User: The target is a BON domain-containing protein from Legionella: MKKLCIPLLSLSLLAGCQSMSGFNSYGQSFAVNGDEQISNAVRTSFSENEILADAPIQVSSDHGVVTLSGYVKKIRQADVAEQIASRVNGVKTVENRIIIRK
The starting antibody Fv, numbered sequentially along each chain: VH: QVQLVESGPGLVQPSQSLSITCTVSGFPFTSYGYHWVRQSPGKGLEWLGVIGIDGSTIYNAAFISRLSITKDNSKSQVFFKMNSLQPNDTAVYYCDREDQYVSVIDYWGQGTLVTVSA VL: DVLMTQSPLSLPVSLGDQASISCRSSQTLLDSKGDSLLEWYLQKPGQSPKLLIYKASHEDYGVPDRFSGSGSGTDFTLKISRVEAEDLGVYYCFQSRHLPLTFGGGTKLEIK

Predicted complex (target, then binder):
């Protein structure tokens, strides 16, 4: 049994691959780690996204339950943030509490 | 800035093949899917097919027997080929980007007019 | 194929008016998460279509606040609270729930 990475259709992106690692092994330890490393990976992923990089989104993680809060101007920013967070290795669920402040 | 630019032949004779190249810039090519849509006065907007991030394709069943979509990640290009064109295939052809996160066509190319002579 | 029916075909307005455009699908557009996979596009004269709304009511980044979408399942509405000259053009609804993906026939928003 292998998880199939589904090609982009407007219906299937969420069923795609979820696999992120926080470390490398060349002279460094490798581990899949706890909530601070999850939160940092999520924040890093937001900083790399064009519409989220300057958005004031707060990230916390509790046993792999990631909470997103803060303010964005457009709902697309909140939707994209939720999807990015859900794909970070170690994230079990995303609770999206971002407020749309036009 | 996001750009998708279609380059096609303009005029095609009946029964010939159509090839269009979509050249992409201003965003990471390999992070998105690409749709082909055409627009004609008689039929409006018609969805033709899609190529996903992994290169998998889904075609509109009405066109599947004569349509091929491919891409070249190293050139940031998507290729559209349609065989056996007839005059009612005259349309503006668009290469469109599908966002990986919300799964929606969020940018359309400028379009290229293809006329199939009568 | 899912038939997408828009009304009216033409909507003449004065600047500053509210405008309302209807889209109806022949099948439900709800997915398993309860989202309605319905988009709205605006094609201004001489331009390619541009995304306004997805999931029936979610505004795209950069879309003015005067645009709003509503509806669920099979009946959808796009509203413009105060029409500006830059809003003129043809509005299309589009469904992404069922293959093949299908567009509505368009509604032309134009000056009286």
């Amino acid at each position: 049994m292998k998880k199939l990475c589904i090609p982009l259709l407007s219906l299937s992106l969420l069923a795609g691959c979820q696999s992120m690692s926080g470390f490398n092994s060349y002279g460094q330890s490798f581990a899949v780690n706890g909530d601070e490393q999850i939160s940092n990976a999520v924040r890093t992923s937001f900083s790399e996204n064009e519409i989220l990089a300057d958005a004031p989104i707060q990230v916390s993680s509790d046993h792999g339950v990631v909470t997103l809060s803060g303010y964005v101007k457009k709902i697309r920013q909140a939707d994209v943030a939720e999807q990015i967070a859900s794909r970070v290795n170690g994230v079990k669920t995303v609770e999206n509490r971002i407020i749309i402040r036009k | 800035q996001v750009q998708l630019v279609e380059s096609g032949p303009g005029l095609v004779q009946p029964s010939q093949s159509l090839s269009i190249t979509c050249t992409v810039s201003g965003f990471p090519f390999t992070s998105y899917g690409y749709h082909w849509v055409r627009q004609s006065p008689g039929k409006g907007l018609e969805w033709l097919g899609v190529i996903g991030i992994d290169g998998s394709t889904i075609y509109n069943a009405a066109f599947i027997s004569r349509l091929s979509i491919t891409k070249d990640n190293s050139k940031s290009q998507v290729f559209f080929k349609m065989n056996s064109l007839q005059p009612n295939d005259t349309a503006v052809y668009y290469c469109d980007r599908e966002d990986q996160y919300v799964s929606v066509i969020d940018y359309w190319g400028q379009g290229t007019l293809v006329t199939v002579s009568a | 194929d899912v038939l997408m029916t828009q009304s009216p075909l033409s909507l003449p307005v004065s600047l500053g008016d509210q405008a309302s455009i209807s889209c109806r699908s022949s099948q439900t557009l709800l997915d398993s998460k309860g989202d309605s996979l319905l988009e709205w596009y605006l094609q201004k004269p001489g331009q390619s279509p541009k995304l306004l709304i997805y999931k029936a009511s979610h505004e795209d980044y950069g879309v003015p606040d005067r645009f709003s979408g509503s509806g669920s399942g099979t009946d959808f509405t796009l509203k413009i609270s105060r029409v500006e000259a830059e809003d003129l053009g043809v509005y299309y609804c589009f469904q992404s729930r069922h293959l093949p993906l299908t567009f509505g026939g368009g509604t032309k928003l134009e000056i009286k």

Model: All structures here, and all verdicts on binding, are computed rather than measured.

User: Does VL D60N hurt or help binding?

Model: It is predicted to help, and becomes the incumbent. In CDR-L2, Asp60's salt bridge to target Arg76 gives way to a hydrogen bond from neutral Asn60. The binder resettles and VL Glu59 gains a backbone hydrogen bond to Arg76, which may explain the benefit.

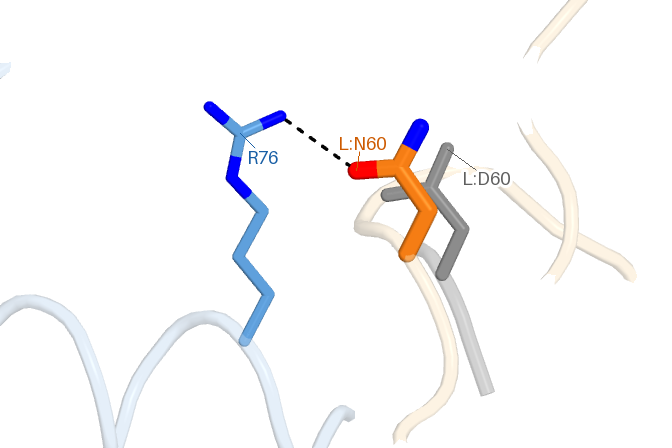
VL D60N beside target Arg76, with the old side chain gray, the new one orange and target residues blue. Throughout, dashed lines are the polar contacts of just the one model drawn; the text counts only contacts that most of the models share.

User: What does VL H58D do to binding?

Model: It severely impairs predicted binding. His58, in CDR-L2, rests against target Ile75 and hydrogen-bonds to target Asp79. The variant cannot be placed reliably, plausibly because aspartate would repel Asp79.

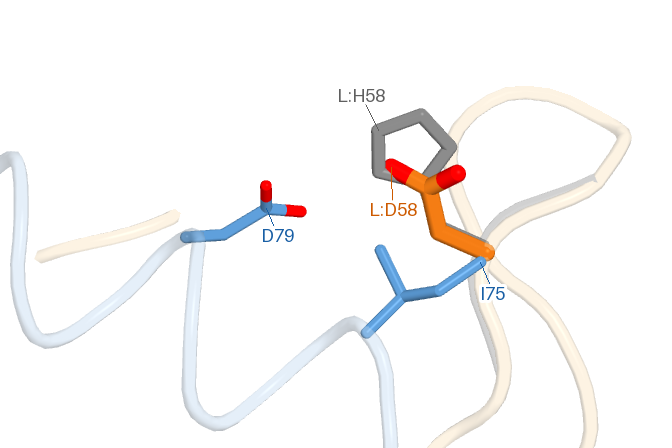
VL H58D laid onto the earlier pose, with target Ile75 and Asp79.

User: Briefly, how does VH T57I/V102L affect binding?

Model: It sharply erodes modelled binding. Position 57, in CDR-H2, has no lasting target contact either way. In CDR-H3, Val102 touches target Asp79, while Leu102 also reaches Arg76 and Val80 as the binder moves. Broader contact need not mean better fit, though either change could be responsible.

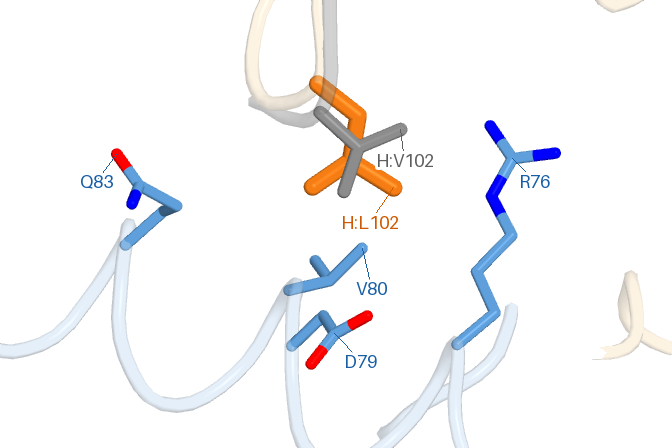
VH V102L with target Arg76, Asp79, Val80 and Gln83.

User: True or false: VL N60H strengthens binding.

Model: False; predicted binding gets much weaker. Asn60 hydrogen-bonds to target Arg76, whereas histidine yields no dependable binding arrangement. Its ring may be too bulky here.

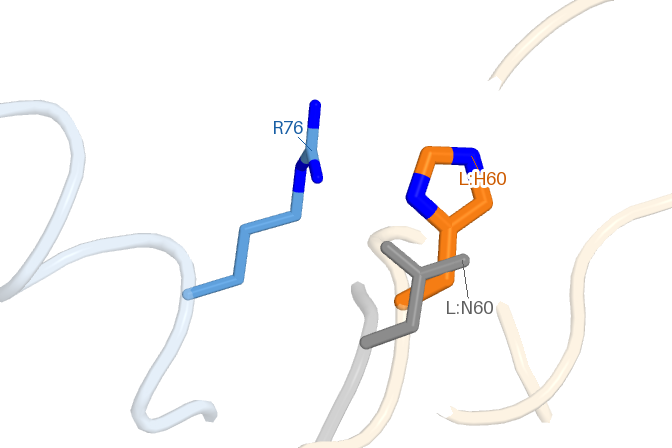
VL N60H beside target Arg76.

User: Is VH V102L/VL Y54E deleterious?

Model: Yes, strongly so in the prediction, which leaves the binder's position uncertain. VL framework residue Tyr54 lies against target Arg76 and Asp79, hydrogen-bonding to the latter. Glutamate removes the ring and would bring negative charge near Asp79, but Leu102 may contribute too.

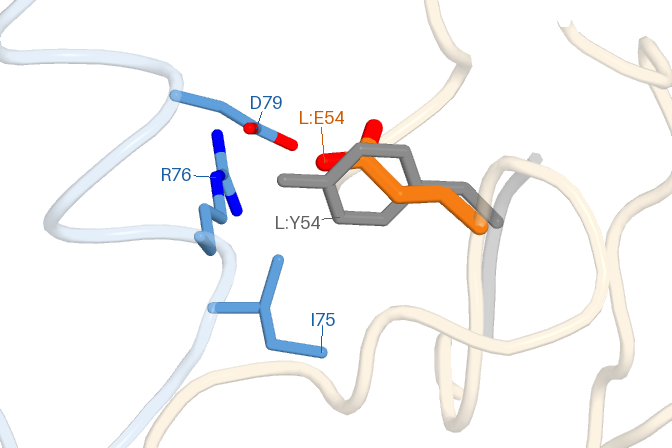
VL Y54E laid onto the earlier pose, with target Ile75, Arg76 and Asp79.

User: Would VH G52D/VL L99V make the binder better?

Model: Probably not; its computed binding looks worse. Neither position, in CDR-H2 and CDR-L3 respectively, holds the target before or after. The binder shifts and VH Val102 loses its contact with target Asp79, suggesting an indirect effect.

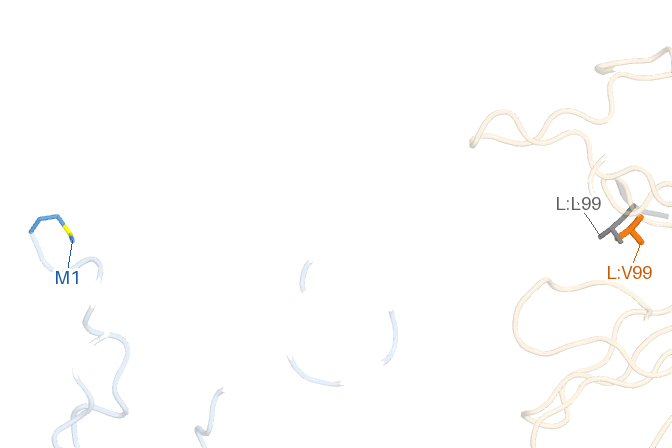
VL L99V with target Met1.

User: Does VH Y32L/VL Y54D help or hurt?

Model: It is expected to hurt badly, and no trustworthy complex emerges. Tyr32, in CDR-H1, has no stable target contact, while Tyr54 again gives way to an acid near target Asp79. Repulsion is plausible, but either lost ring could matter.

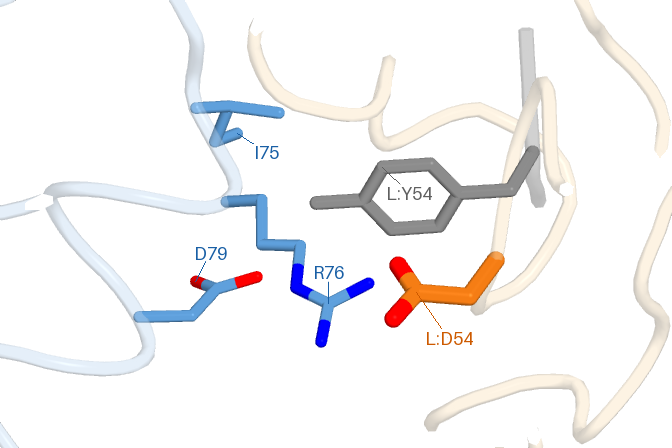
VL Y54D with target Ile75, Arg76 and Asp79.

User: What does VH Y101F/VL N60W do?

Model: It greatly impairs predicted binding, leaving no reliable placement. Tyr101, in CDR-H3, lies along target helix residues Val80, Gln83, Ile84 and Arg87. Phenylalanine keeps that ring, so I suspect bulky tryptophan replacing Asn60 beside target Arg76, although the effects are not separated.

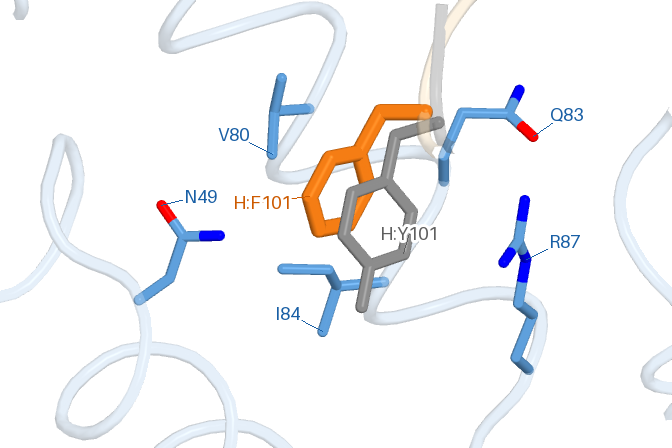
VH Y101F laid onto the earlier pose, with target Asn49, Val80, Gln83, Ile84 and Arg87.

User: How does VH S31R/Y32F affect binding?

Model: It boosts predicted binding, and this design becomes the incumbent. Neither CDR-H1 position grips the target before or after, and VH Val102 loosens from target Asp79 as the binder moves. The contacts do not explain the gain.

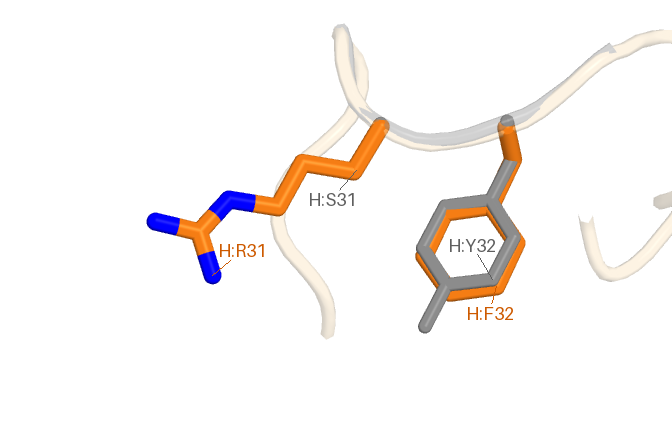
VH S31R/Y32F, with the old binder laid onto the new pose and no target residue close enough to draw.

User: True or false: VH V102K strengthens binding.

Model: False; modelled binding is far weaker, with no clear docking position. Val102 now only grazes target Arg76, Asp79 and Val80. Lysine might pair with Asp79, but its length and its charge near Arg76 may outweigh that.

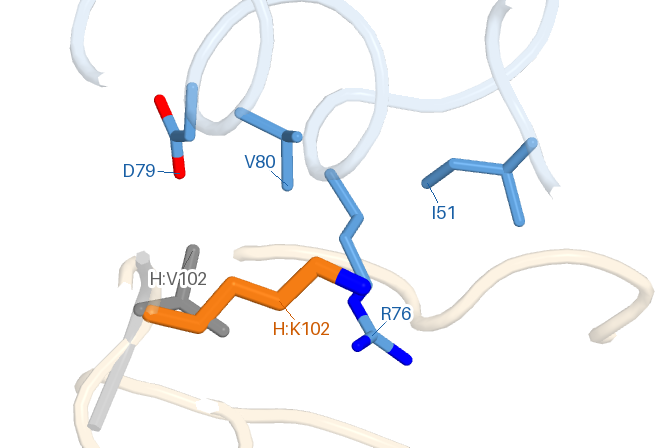
VH V102K laid onto the earlier pose, with target Ile51, Arg76, Asp79 and Val80.

User: Is VH I53L/VL K33N/Y61M/L101F deleterious?

Model: No; it is predicted to be advantageous, and all four changes join the incumbent. In CDR-L2, Tyr61 touches target Ile51 and Gln77, while flexible Met61 also reaches Lys74 and Arg76. In CDR-L3, Phe101 gains a hydrophobic contact with target Leu9. VH 53 and VL 33 make no lasting contact, and VL Glu59 loses its backbone bond to Arg76 as the binder shifts. Better packing may be the reason, but no single change can be credited.

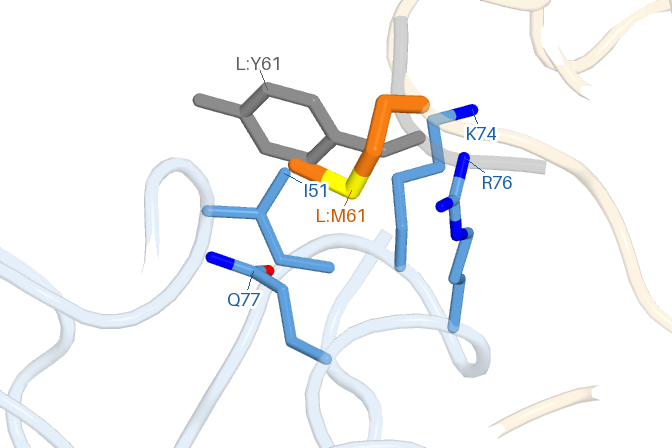
VL Y61M with target Ile51, Lys74, Arg76 and Gln77.

User: Would VH F32L improve the binder?

Model: Probably not; it looks far worse in the prediction. Phe32 only brushes target Glu50, and leucine makes no lasting contact. The binder moves, costing VH Arg97 its salt bridge to Glu50 and VH Gln100 a hydrogen bond to target Arg87, although VH Asp106 escapes Glu50's like charge. The ring may help position CDR-H3.

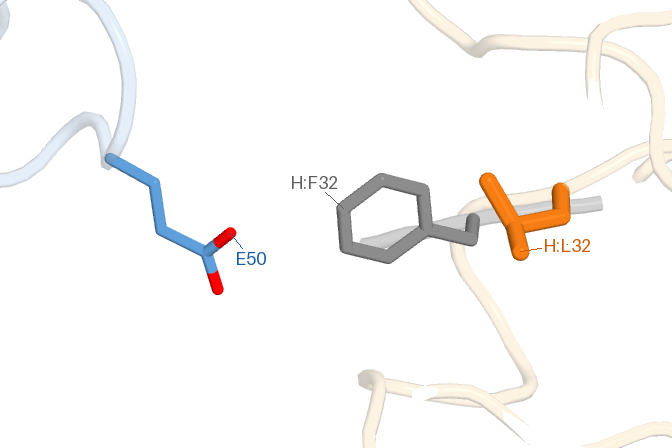
VH F32L near target Glu50.

User: Does VH G52Q hurt or help?

Model: Neither; predicted binding is about the same, and the incumbent stays. The binder shifts, but glutamine, like glycine, finds no consistent partner on the target.

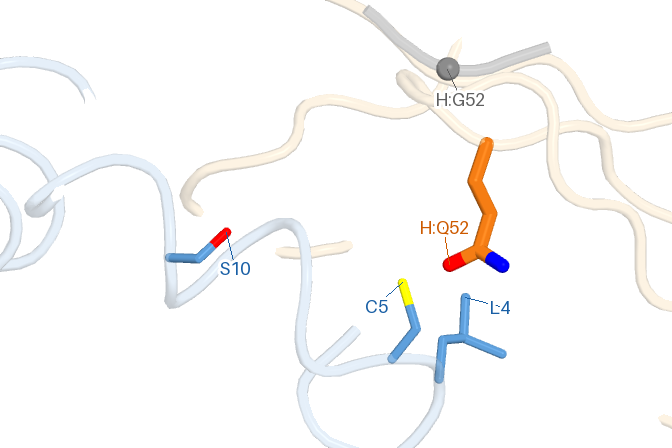
VH G52Q with target Leu4, Cys5 and Ser10.

User: What does VH G33L/VL H58K do to binding?

Model: It impairs computed binding. Lys58 keeps histidine's contact with target Ile75 and turns the hydrogen bond to target Asp79 into a salt bridge. Position 33, in CDR-H1, stays off the target. As the binder moves, VH Arg31 pairs with target Glu48, but VL Tyr54 loses its packing against Asp79. The new charge pairs seemingly fail to offset an altered fit, which either change could cause.

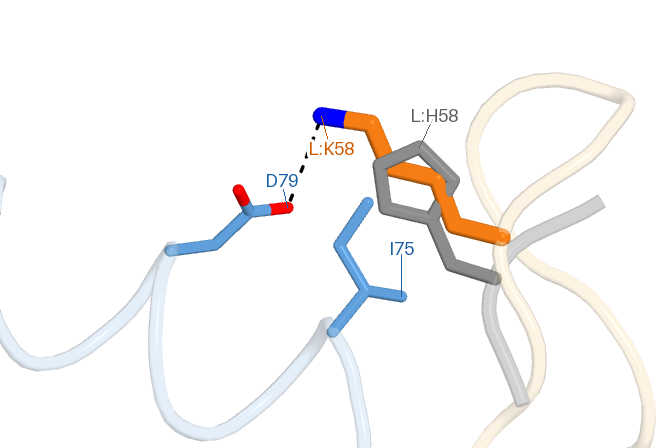
VL H58K with target Ile75 and Asp79.

User: Briefly, how does VL Y54F/E59D affect binding?

Model: It boosts predicted binding and becomes the incumbent. Phe54 gives up the hydrogen bond to target Asp79 but still lies against Arg76 and Asp79. In CDR-L2, Glu59's salt bridge to target Lys102 is replaced by one from Asp59 to Lys74. As the binder resettles, Asp59 also hydrogen-bonds to the backbone of target Ile75 and, through its own backbone, to that of Arg76. This network may drive the gain, though the changes come together.

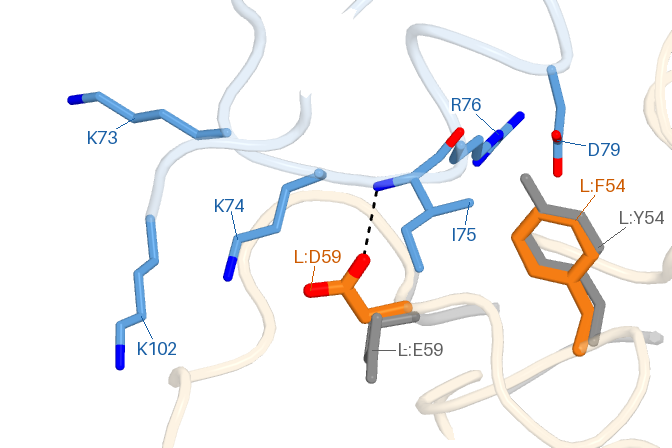
VL Y54F/E59D with target Lys73, Lys74, Ile75, Arg76, Asp79 and Lys102.

User: True or false: VL K55Q strengthens binding.

Model: False; predicted binding falls steeply, and the binder's placement becomes uncertain. Lys55, in CDR-L2, only skims target Asp79, but its positive charge may matter near that acid.

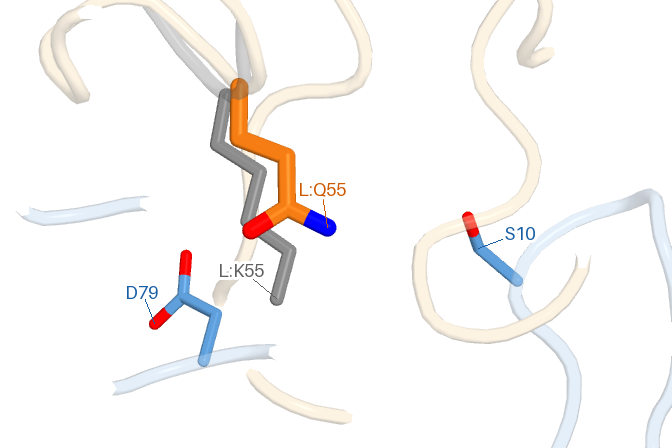
VL K55Q laid onto the earlier pose, with target Ser10 and Asp79.

User: Is VH G52Y deleterious?

Model: Yes, it is predicted to be highly deleterious, with no convincing complex. Gly52 has no lasting target contact, so contacts offer no explanation. Since glutamine is tolerated, a large, rigid ring may simply not fit.

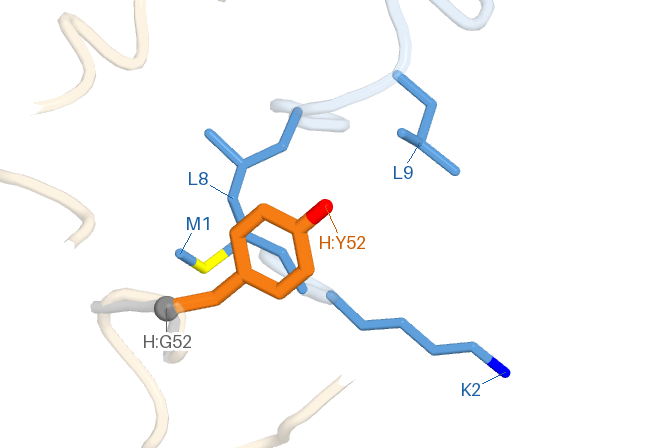
VH G52Y laid onto the earlier pose, with target Met1, Lys2, Leu8 and Leu9.

User: Would VL N60E make the binder better?

Model: Probably not; modelled binding looks much worse. Glu60 lies against target Arg76 and replaces Asn60's hydrogen bond with a salt bridge, but the binder shifts. Asparagine also beats aspartate and histidine, suggesting that this spot prefers a compact, neutral side chain.

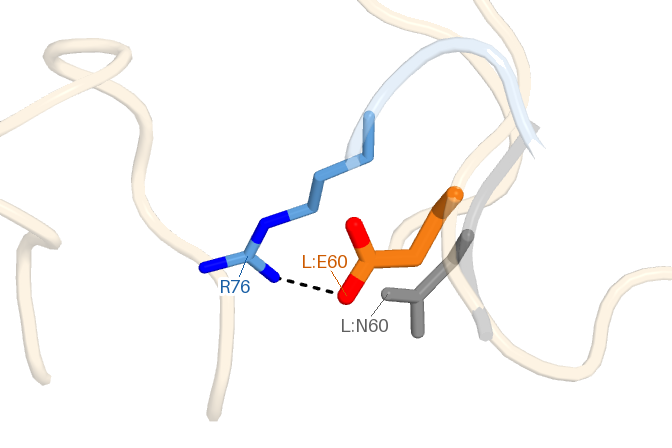
VL N60E beside target Arg76.

User: Which design is best overall, and what does this target want?

Model: The incumbent, carrying VH S31R/Y32F/I53L and VL K33N/Y54F/E59D/D60N/Y61M/L101F, is predicted to bind far better than the start, with a confidently modelled interface: VH: QVQLVESGPGLVQPSQSLSITCTVSGFPFTRFGYHWVRQSPGKGLEWLGVIGLDGSTIYNAAFISRLSITKDNSKSQVFFKMNSLQPNDTAVYYCDREDQYVSVIDYWGQGTLVTVSA VL: DVLMTQSPLSLPVSLGDQASISCRSSQTLLDSNGDSLLEWYLQKPGQSPKLLIFKASHDNMGVPDRFSGSGSGTDFTLKISRVEAEDLGVYYCFQSRHLPFTFGGGTKLEIK

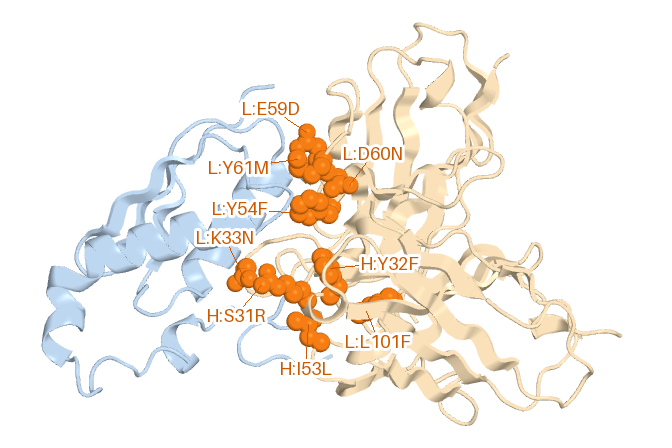
The final complex, with the target pale blue, the binder pale orange and side chains that differ from the start as orange spheres.

The predictions favor gripping the target from Lys74 to Arg87, mainly with CDR-H3, CDR-L2 and the neighboring VL framework. Target Arg76 is central, forming salt bridges with VH Asp99 and Asp106 and a hydrogen bond with neutral VL Asn60. Target Lys74 pairs with the short acids VL Asp59 and Asp65, while VL Met61 fits against target Ile51 and Gln77. Around target Asp79, the favored set is a ring at VL 54, histidine at VL 58, lysine at VL 55 and small valine at VH 102. Farther along the helix, VH Tyr101 covers target Val80 and Ile84, and VH Gln100 hydrogen-bonds to Arg87. An aromatic at VH 32 is favored despite little direct contact.

The predictions argue against acids facing target Asp79, bulk or charge at VL 60, longer side chains at VH 102 and tyrosine at VH 52, though some of that evidence comes from combined changes. An added salt bridge does not by itself promise better predicted binding.